# Minibinder variants against a MalT-like TPR protein

The target was a MalT-like TPR region domain-containing protein from Desulfovibrionaceae.

Target sequence: MCAASQIGALNRQGMRACAMGDLANASFLLHQALRQAQGMGLEGFIPKLRNNLGLILALSGRTEDARLAFETALAEAEARWGGETRLHASIRDNIIAVSAAPGPQ

Starting binder sequence: MPSSPTTPAERIRALIRFRRRRDKRAARARIRALMAAGLSPEEILANKPALGLDEFMELDDEEIERLIRAVFSGSADAEEEEEEEEEAA

Co-folded model of the target and the binder:
Amino acid sequence: MCAASQIGALNRQGMRACAMGDLANASFLLHQALRQAQGMGLEGFIPKLRNNLGLILALSGRTEDARLAFETALAEAEARWGGETRLHASIRDNIIAVSAAPGPQ
Amino acid sequence: MPSSPTTPAERIRALIRFRRRRDKRAARARIRALMAAGLSPEEILANKPALGLDEFMELDDEEIERLIRAVFSGSADAEEEEEEEEEAA
């Protein structure tokens, strides 16, 4: 299995774990994917992987850690592809969602 | 029952659910257009990136292949109706 395929598989497995509520395994798999992308210089994967880690953090209730992950991913995506991509818009919406004022108490 | 999300986690969960539904609708629409253009399921499966079917961030290859089969078998309309009912719940 080539490195790009392995990173993609780890990401898919992690996001499936996330969907099933297994946030610890999701986080583990996404960190593995990110470490592999960084270690191999496959920088095109990094913004999406970091954004996905942000999603997992937010679902875990770690709101400030999620916001930092999203902001880092936004900067990385913007630097690489500019601000007019679907990924950039998605990350901005995630930041809005974790930063919005609380609903009725 | 809350009628809208109130916590950051709830807002993120709602956004993920919305994005998956949006991507499924868009993927079905693309597949229907390809079918109307005369492509077979085998041609679409063999050329997913060139046909824009790898652009759906919330859907993996297995889901895209399932959607191709659903559109060509005629079951996609029933699936869309089920999704609308689940959204309303």

All structures were computer models of the binder with its target, and all binding outcomes were predicted from them rather than measured.

## The binder's loop and first helix

The first edit was Glu55→Leu, at a binder loop residue whose backbone hydrogen-bonded to target Arg86. Predicted binding was essentially unchanged, and the starting design remained the running best. Leucine kept the bond, which needs no particular side chain.

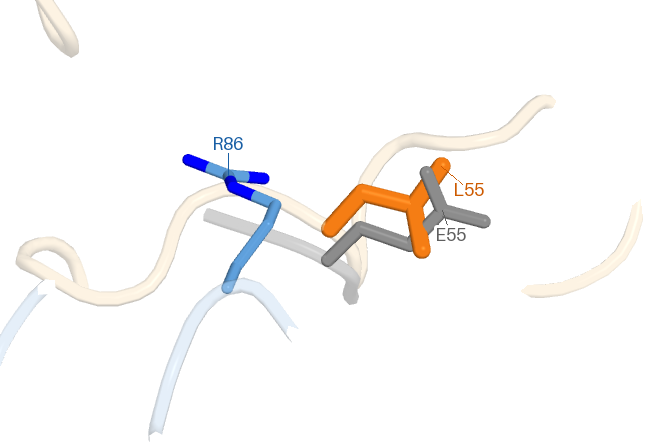
Glu55→Leu beside target Arg86, with the old side chain in gray, the new one in orange and target residues in blue. Throughout, dashed lines are the polar contacts of just the one model drawn; the description keeps to bonds found in a majority of the models.

Met35→Leu changed a helix 1 residue with no persistent target contact. The edit was predicted to be harmless, but was not kept. Leucine also stayed clear of the target.

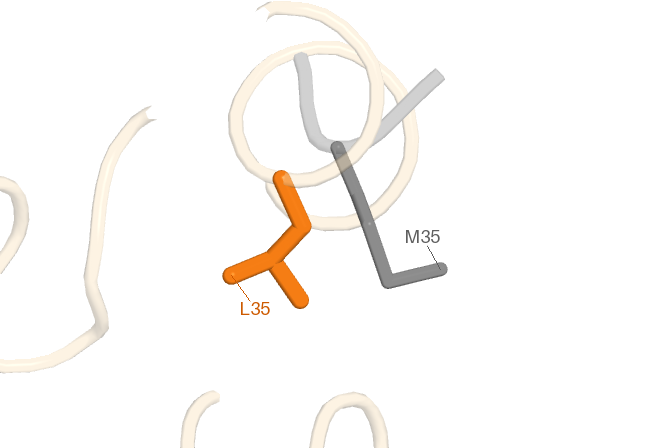
Met35→Leu, with no target residue near enough to draw.

In Ala9→Pro + Arg19→His + Pro49→Arg + Glu55→Leu, Ala9 had rested on target Leu59, and Arg19 had hydrogen-bonded to target Ser90 and Asn94. Pro49 had made no contact, and Glu55 only its backbone bond. This variant was a better predicted binder and became the running best.

Pro9 grazed target Leu59, His19 hydrogen-bonded to target Asp93, and Arg49 brushed target Phe45. Binder Leu55 now lay against target Trp81 and Thr85 and formed a backbone-to-backbone bond with target Leu87, while the backbones of binder Asp54 and Phe56 bonded to target Lys48. A better-seated loop may explain the gain, though no single edit could be credited.

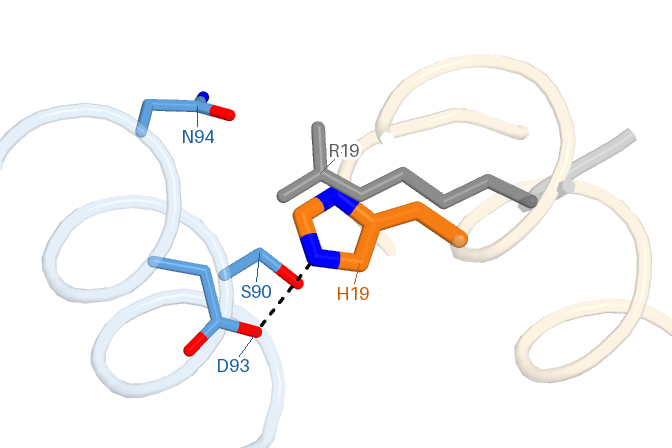
Arg19→His with target Ser90, Asp93 and Asn94.

## The two ends of the interface

Arg13→Leu + Phe56→Tyr + Asp60→Glu + Glu62→Ile altered contacts with target Leu59 (from Arg13), Lys48 and Arg86 (Phe56), and Arg12 (Asp60 and Glu62). The variant was predicted to bind far worse. Glu60 still met target Arg12, but Ile62 could not replace the glutamate's salt bridge. Leu13 and Tyr56 made only light contact, and the loop lost backbone bonds. The missing charge was one plausible cause.

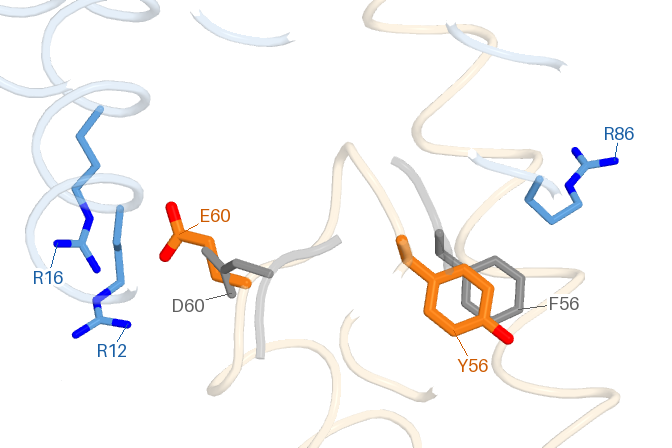
Phe56→Tyr and Asp60→Glu with target Arg12, Arg16 and Arg86.

Thr6→Lys replaced a residue near the binder's N terminus that grazed target Pro102. It was predicted to be very harmful. Lysine brushed target Pro102 and Gly103, while binder Pro8, Asp54 and Met57 lost contacts elsewhere. The local contacts did not explain so large an effect.

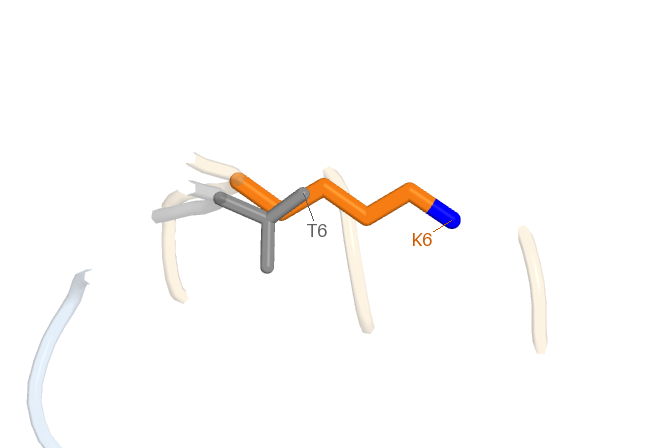
Thr6→Lys, with no target residue in drawing range.

Pro8→Ser + Arg11→Gly + Ile12→Val + Met57→Ile involved several well-packed residues. Pro8 had touched target Thr63 and Val98, and Arg11 had bonded to the backbone of target Ala97 and Ala100. Ile12 had nestled among target Leu55, Ala58, Leu59, Phe70, Asn94, Ala97 and Val98, and Met57 against target Lys48, Asn51, Leu87, Ser90 and Ile91.

The result was a much poorer predicted binder. Ile57 kept most of its packing, but Ser8 and Gly11 lost contact, Val12 reached only target Leu59, and the binder shifted. The smaller side chains probably left helix 1 without its anchor.

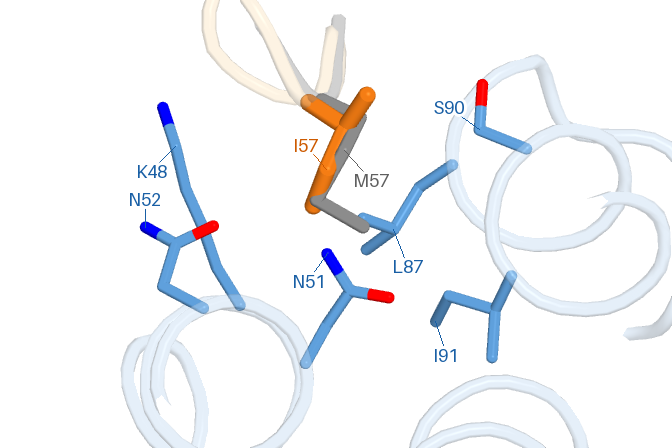
Met57→Ile with target Lys48, Asn51, Asn52, Leu87, Ser90 and Ile91.

Leu55→Val shortened the binder side chain lying on target Trp81 and Thr85. Predicted binding became far worse. Valine lost that packing and traded the backbone bond to target Leu87 for one to Arg86. The loop also released target Lys48, although binder Asp60 and Glu62 gained salt bridges to target Arg16. Valine, short and branched near the backbone, probably could not support the loop's newer arrangement.

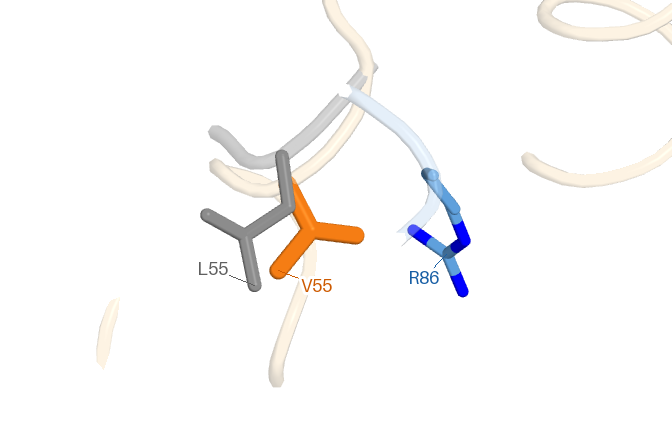
Leu55→Val near target Arg86, with the old binder laid onto the new pose.

Before Pro8→Val + Leu15→Asn + Ile16→Phe + Asp61→Glu, these residues had touched target Thr63 and Val98, Asp93, Leu55 and, lightly, Arg12, respectively. The variant was predicted to bind worse. Val8 retained only target Val98, while Phe16 and Glu61 kept their predecessors' partners. Asn15 added hydrogen bonds to target Asp93 and Asn94, which apparently did not offset lost helix packing and loop backbone bonds.

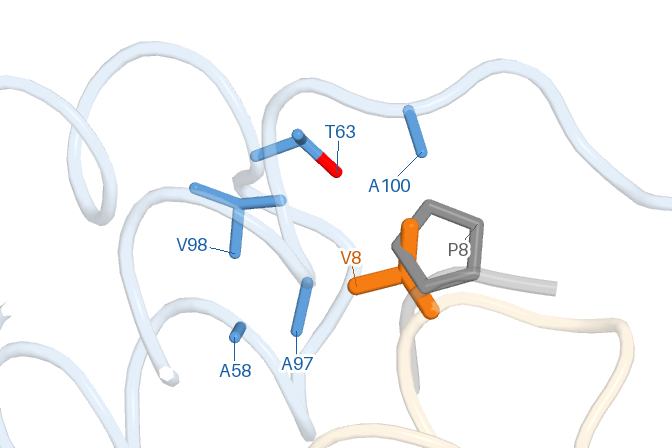
Pro8→Val with target Ala58, Thr63, Ala97, Val98 and Ala100.

## The acidic patch and adjoining loop

Asp61→Tyr changed a helix 3 residue in slight contact with target Arg12. The edit was predicted to be harmful. Tyrosine found no lasting partner, and removing a negative charge near the arginine may have weakened their attraction.

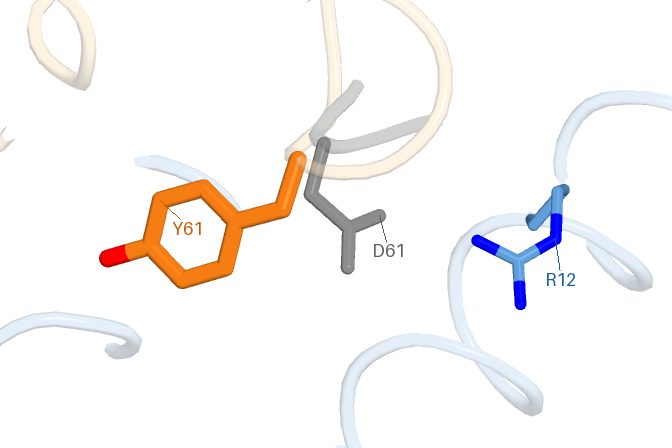
Asp61→Tyr with target Arg12.

Next door, Glu62→Ala replaced a side chain that formed a salt bridge with target Arg12. This gave a far poorer predicted binder. Ala62 made no contact, and binder Ala26, Asp54 and Leu55 lost contacts with target Arg86, Lys48 and Trp81, respectively. Together with the earlier Ile62 variant, this suggested that the salt bridge helped hold the neighbouring loop in place.

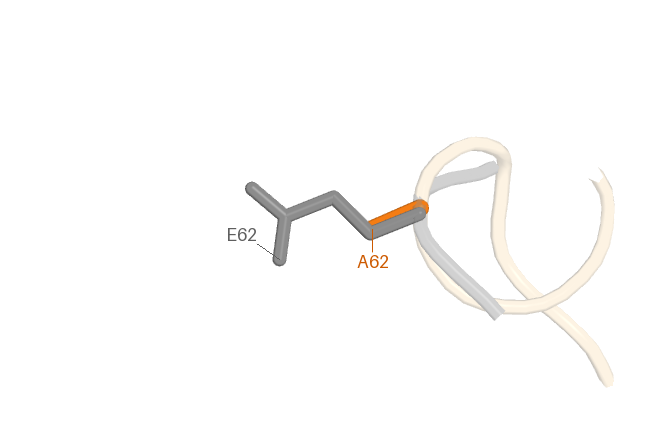
Glu62→Ala, with the old binder laid onto the new pose and no target residue near enough to draw.

Phe56→Tyr was then tested alone, at a residue that leaned on target Arg86 and bonded through its backbone to target Lys48. The variant was predicted to bind better and became the running best. Tyrosine kept the same contacts, so they did not explain the gain, although a more polar ring may suit an arginine neighbour. The earlier loss involving Tyr56 therefore probably arose from the accompanying edits.

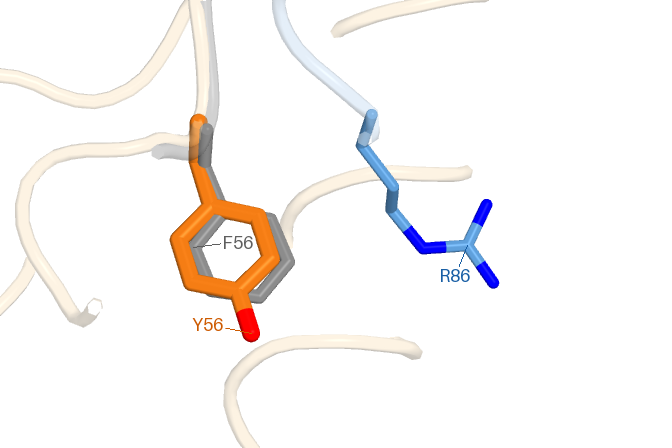
Phe56→Tyr with target Arg86.

## Helix 1 and the middle of the loop

In His19→Gln + Ala26→Ser + Arg28→Ala + Met35→Arg, His19 had contacted target Ser90 and Asp93, Ala26 had touched target Arg86, and the other two had no partners. The combination was predicted to be very harmful. Gln19 bonded instead to target Asn51 and Asn52, Ser26 only skimmed Arg86, and positions 28 and 35 remained free. The binder moved, and its Pro8 and Arg11 lost contacts, suggesting that helix 1 had slipped from its seat.

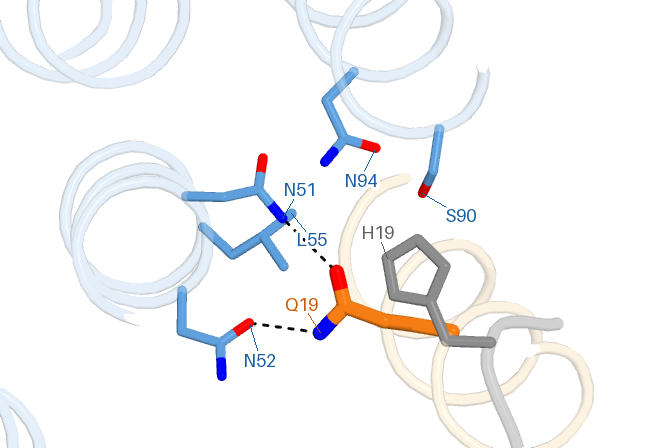
His19→Gln with target Asn51, Asn52, Leu55, Ser90 and Asn94, with the old binder laid onto the new pose.

Arg11→Val + Ala26→Tyr + Glu58→Trp + Glu62→Gln replaced residues that met target Ala97 and Ala100, Arg86, Leu55 (lightly), and Arg12 and Arg16, respectively. The variant was a far poorer predicted binder. It could not be placed reliably on the target, so its contacts were unknown. Valine cannot make arginine's side-chain hydrogen bonds, nor glutamine a salt bridge, and either loss could have contributed.

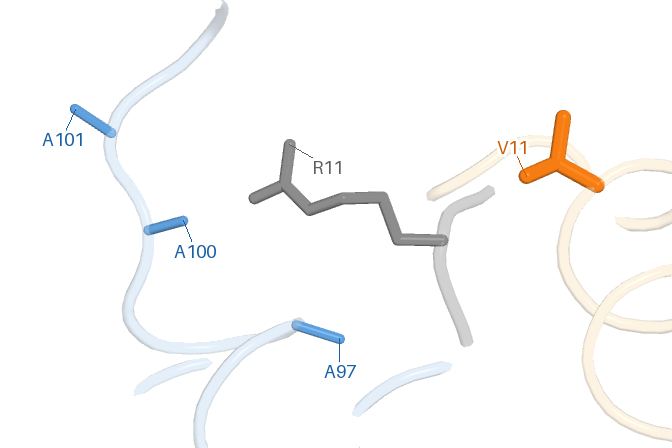
Arg11→Val with target Ala97, Ala100 and Ala101, with the variant laid onto the earlier design's pose.

His19→Gln + Ala26→Ser + Leu55→Glu + Met57→Ala combined two earlier helix edits, facing target Asp93 and Arg86, with loop edits at residues packed on target Trp81 and around Leu87. It was predicted to bind much worse. Gln19 bonded to target Ser90 and Asn94 instead of Asp93, and Ser26 bonded to Arg86. Glu55 kept the backbone bond to target Leu87 but left Trp81 and Thr85, and Ala57 made only light contacts. New hydrogen bonds seemingly could not replace the contacts of histidine and leucine.

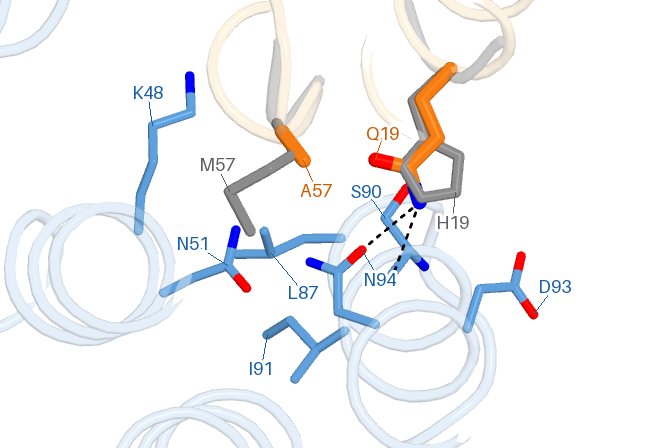
Met57→Ala and His19→Gln with target Lys48, Asn51, Leu87, Ser90, Ile91, Asp93 and Asn94.

In Ser4→Thr + Ile12→Phe + Met57→Thr + Asp61→Glu, Ser4 had grazed target Gly103, Ile12 had filled the hydrophobic patch around target Phe70, Met57 had packed around target Leu87, and Asp61 had no steady partner in this model. Predicted binding was much worse. Thr4 lost contact, and Thr57 and Glu61 touched only lightly. Phe12 no longer reached target Leu55 or Asn94, and binder Pro8 came away from the target, so the ring may have been too bulky for the patch.

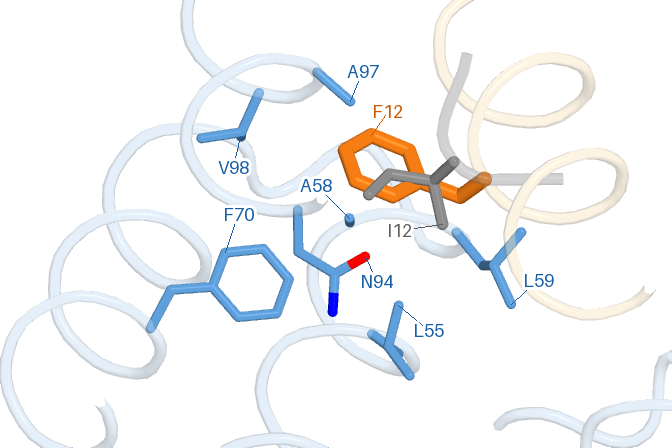
Ile12→Phe with target Leu55, Ala58, Leu59, Phe70, Asn94, Ala97 and Val98.

## Loop position 57 and the periphery

Met57→Ala, on its own, trimmed the side chain packed against target Lys48, Asn51, Leu87, Ser90 and Ile91. This variant was a better predicted binder and became the running best. Alanine only brushed the site, adding Asn52 and dropping Ile91. A small residue may have let the loop settle more easily against this partly polar surface. The earlier loss involving Ala57 thus probably came from the other edits.

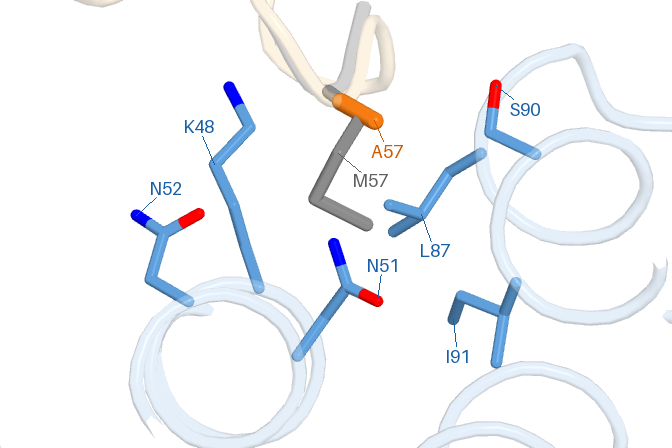
Met57→Ala with target Lys48, Asn51, Asn52, Leu87, Ser90 and Ile91.

Arg11→Gln + Asp54→Val + Ala57→Leu + Asp61→Ser affected Arg11's bonds to target Ala97 and Ala100, Asp54's backbone bond to target Lys48, Ala57's light contacts, and a salt bridge that Asp61 now made with target Arg12. The set was predicted to be very harmful. Val54 kept its bond and Leu57 packed more fully, but Gln11 and Ser61 made no contact, and binder Pro8 and Ile12 lost packing. Weaker anchoring at both ends was a likely cause.

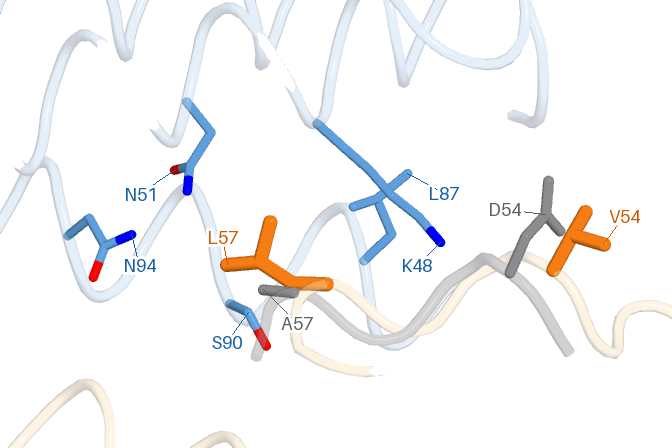
Ala57→Leu and Asp54→Val with target Lys48, Asn51, Leu87, Ser90 and Asn94.

Thr6→Lys was repeated on the current running best, where threonine grazed target Pro102 and Gly103. This time it was predicted to be harmless, though it was not adopted. Lysine brushed Pro102, and binder Pro5 and Arg49 gained contacts with target Pro102 and Gly44, respectively. The edit's effect may have depended on the rest of the binder.

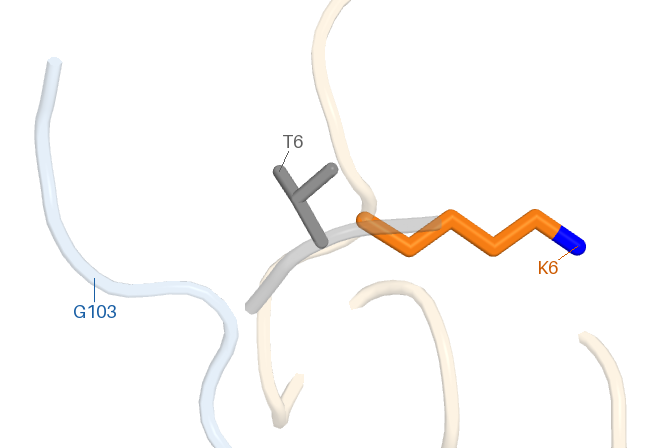
Thr6→Lys with target Gly103.

Arg30→Asp reversed a charge on helix 1 at a residue without target contact. The variant was predicted to bind about as well, and the running best stood. Aspartate also touched nothing, which probably explained the tolerance.

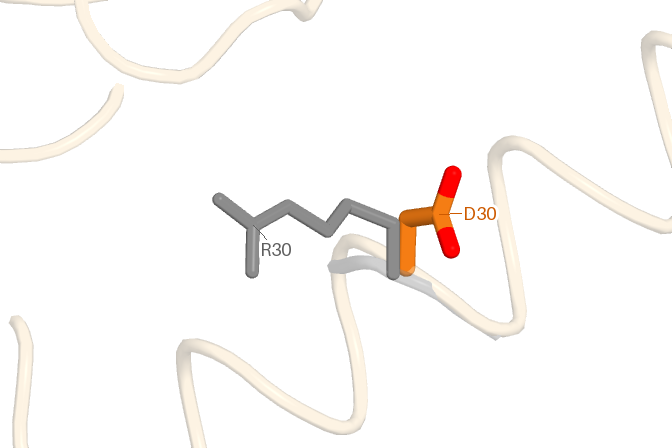
Arg30→Asp, with no target residue close enough to show.

## What the target wants from a binder

The best design carried Ala9→Pro + Arg19→His + Pro49→Arg + Glu55→Leu + Phe56→Tyr + Met57→Ala. It was a far better predicted binder than the starting design, and its interface was modelled with confidence.

Final binder sequence: MPSSPTTPPERIRALIRFHRRRDKRAARARIRALMAAGLSPEEILANKRALGLDLYAELDDEEIERLIRAVFSGSADAEEEEEEEEEAA

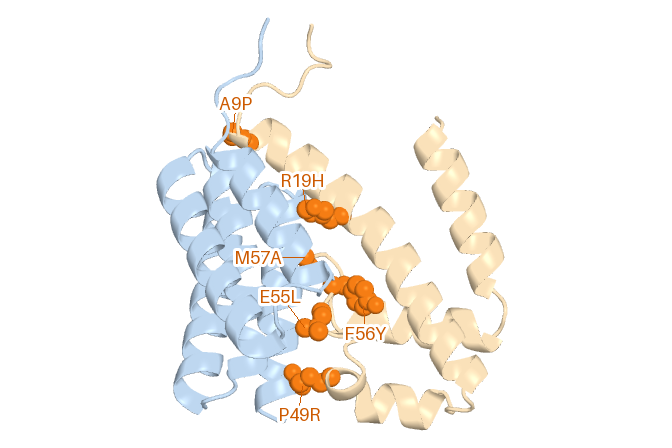
The final complex, with the target in pale blue, the binder in pale orange and side chains differing from the start as orange spheres.

On helix 1, the predictions favored a medium-sized aliphatic residue, Ile12, in the patch around target Leu55, Leu59, Phe70 and Val98. Beside it were Pro8 on target Val98, Arg11 reaching the target backbone at Ala97 and Ala100, and His19 bonding to target Asp93. These positions were changed only in combinations, so their individual roles remained inferences.

Single edits gave firmer evidence elsewhere. In the binder's loop, the predictions favored leucine at 55 against target Trp81, tyrosine at 56 against target Arg86, and a small alanine at 57, with the backbone bonded to target Lys48 and Leu87. On helix 3, they favored acidic residues at 61 and 62, facing target Arg12 and Arg16.

The predictions disfavored removing those charges, shortening binder Leu55, and combinations that resized Ile12 or replaced Arg11. Extra hydrogen bonds or fuller packing at one residue did not improve predicted binding when these anchors were lost.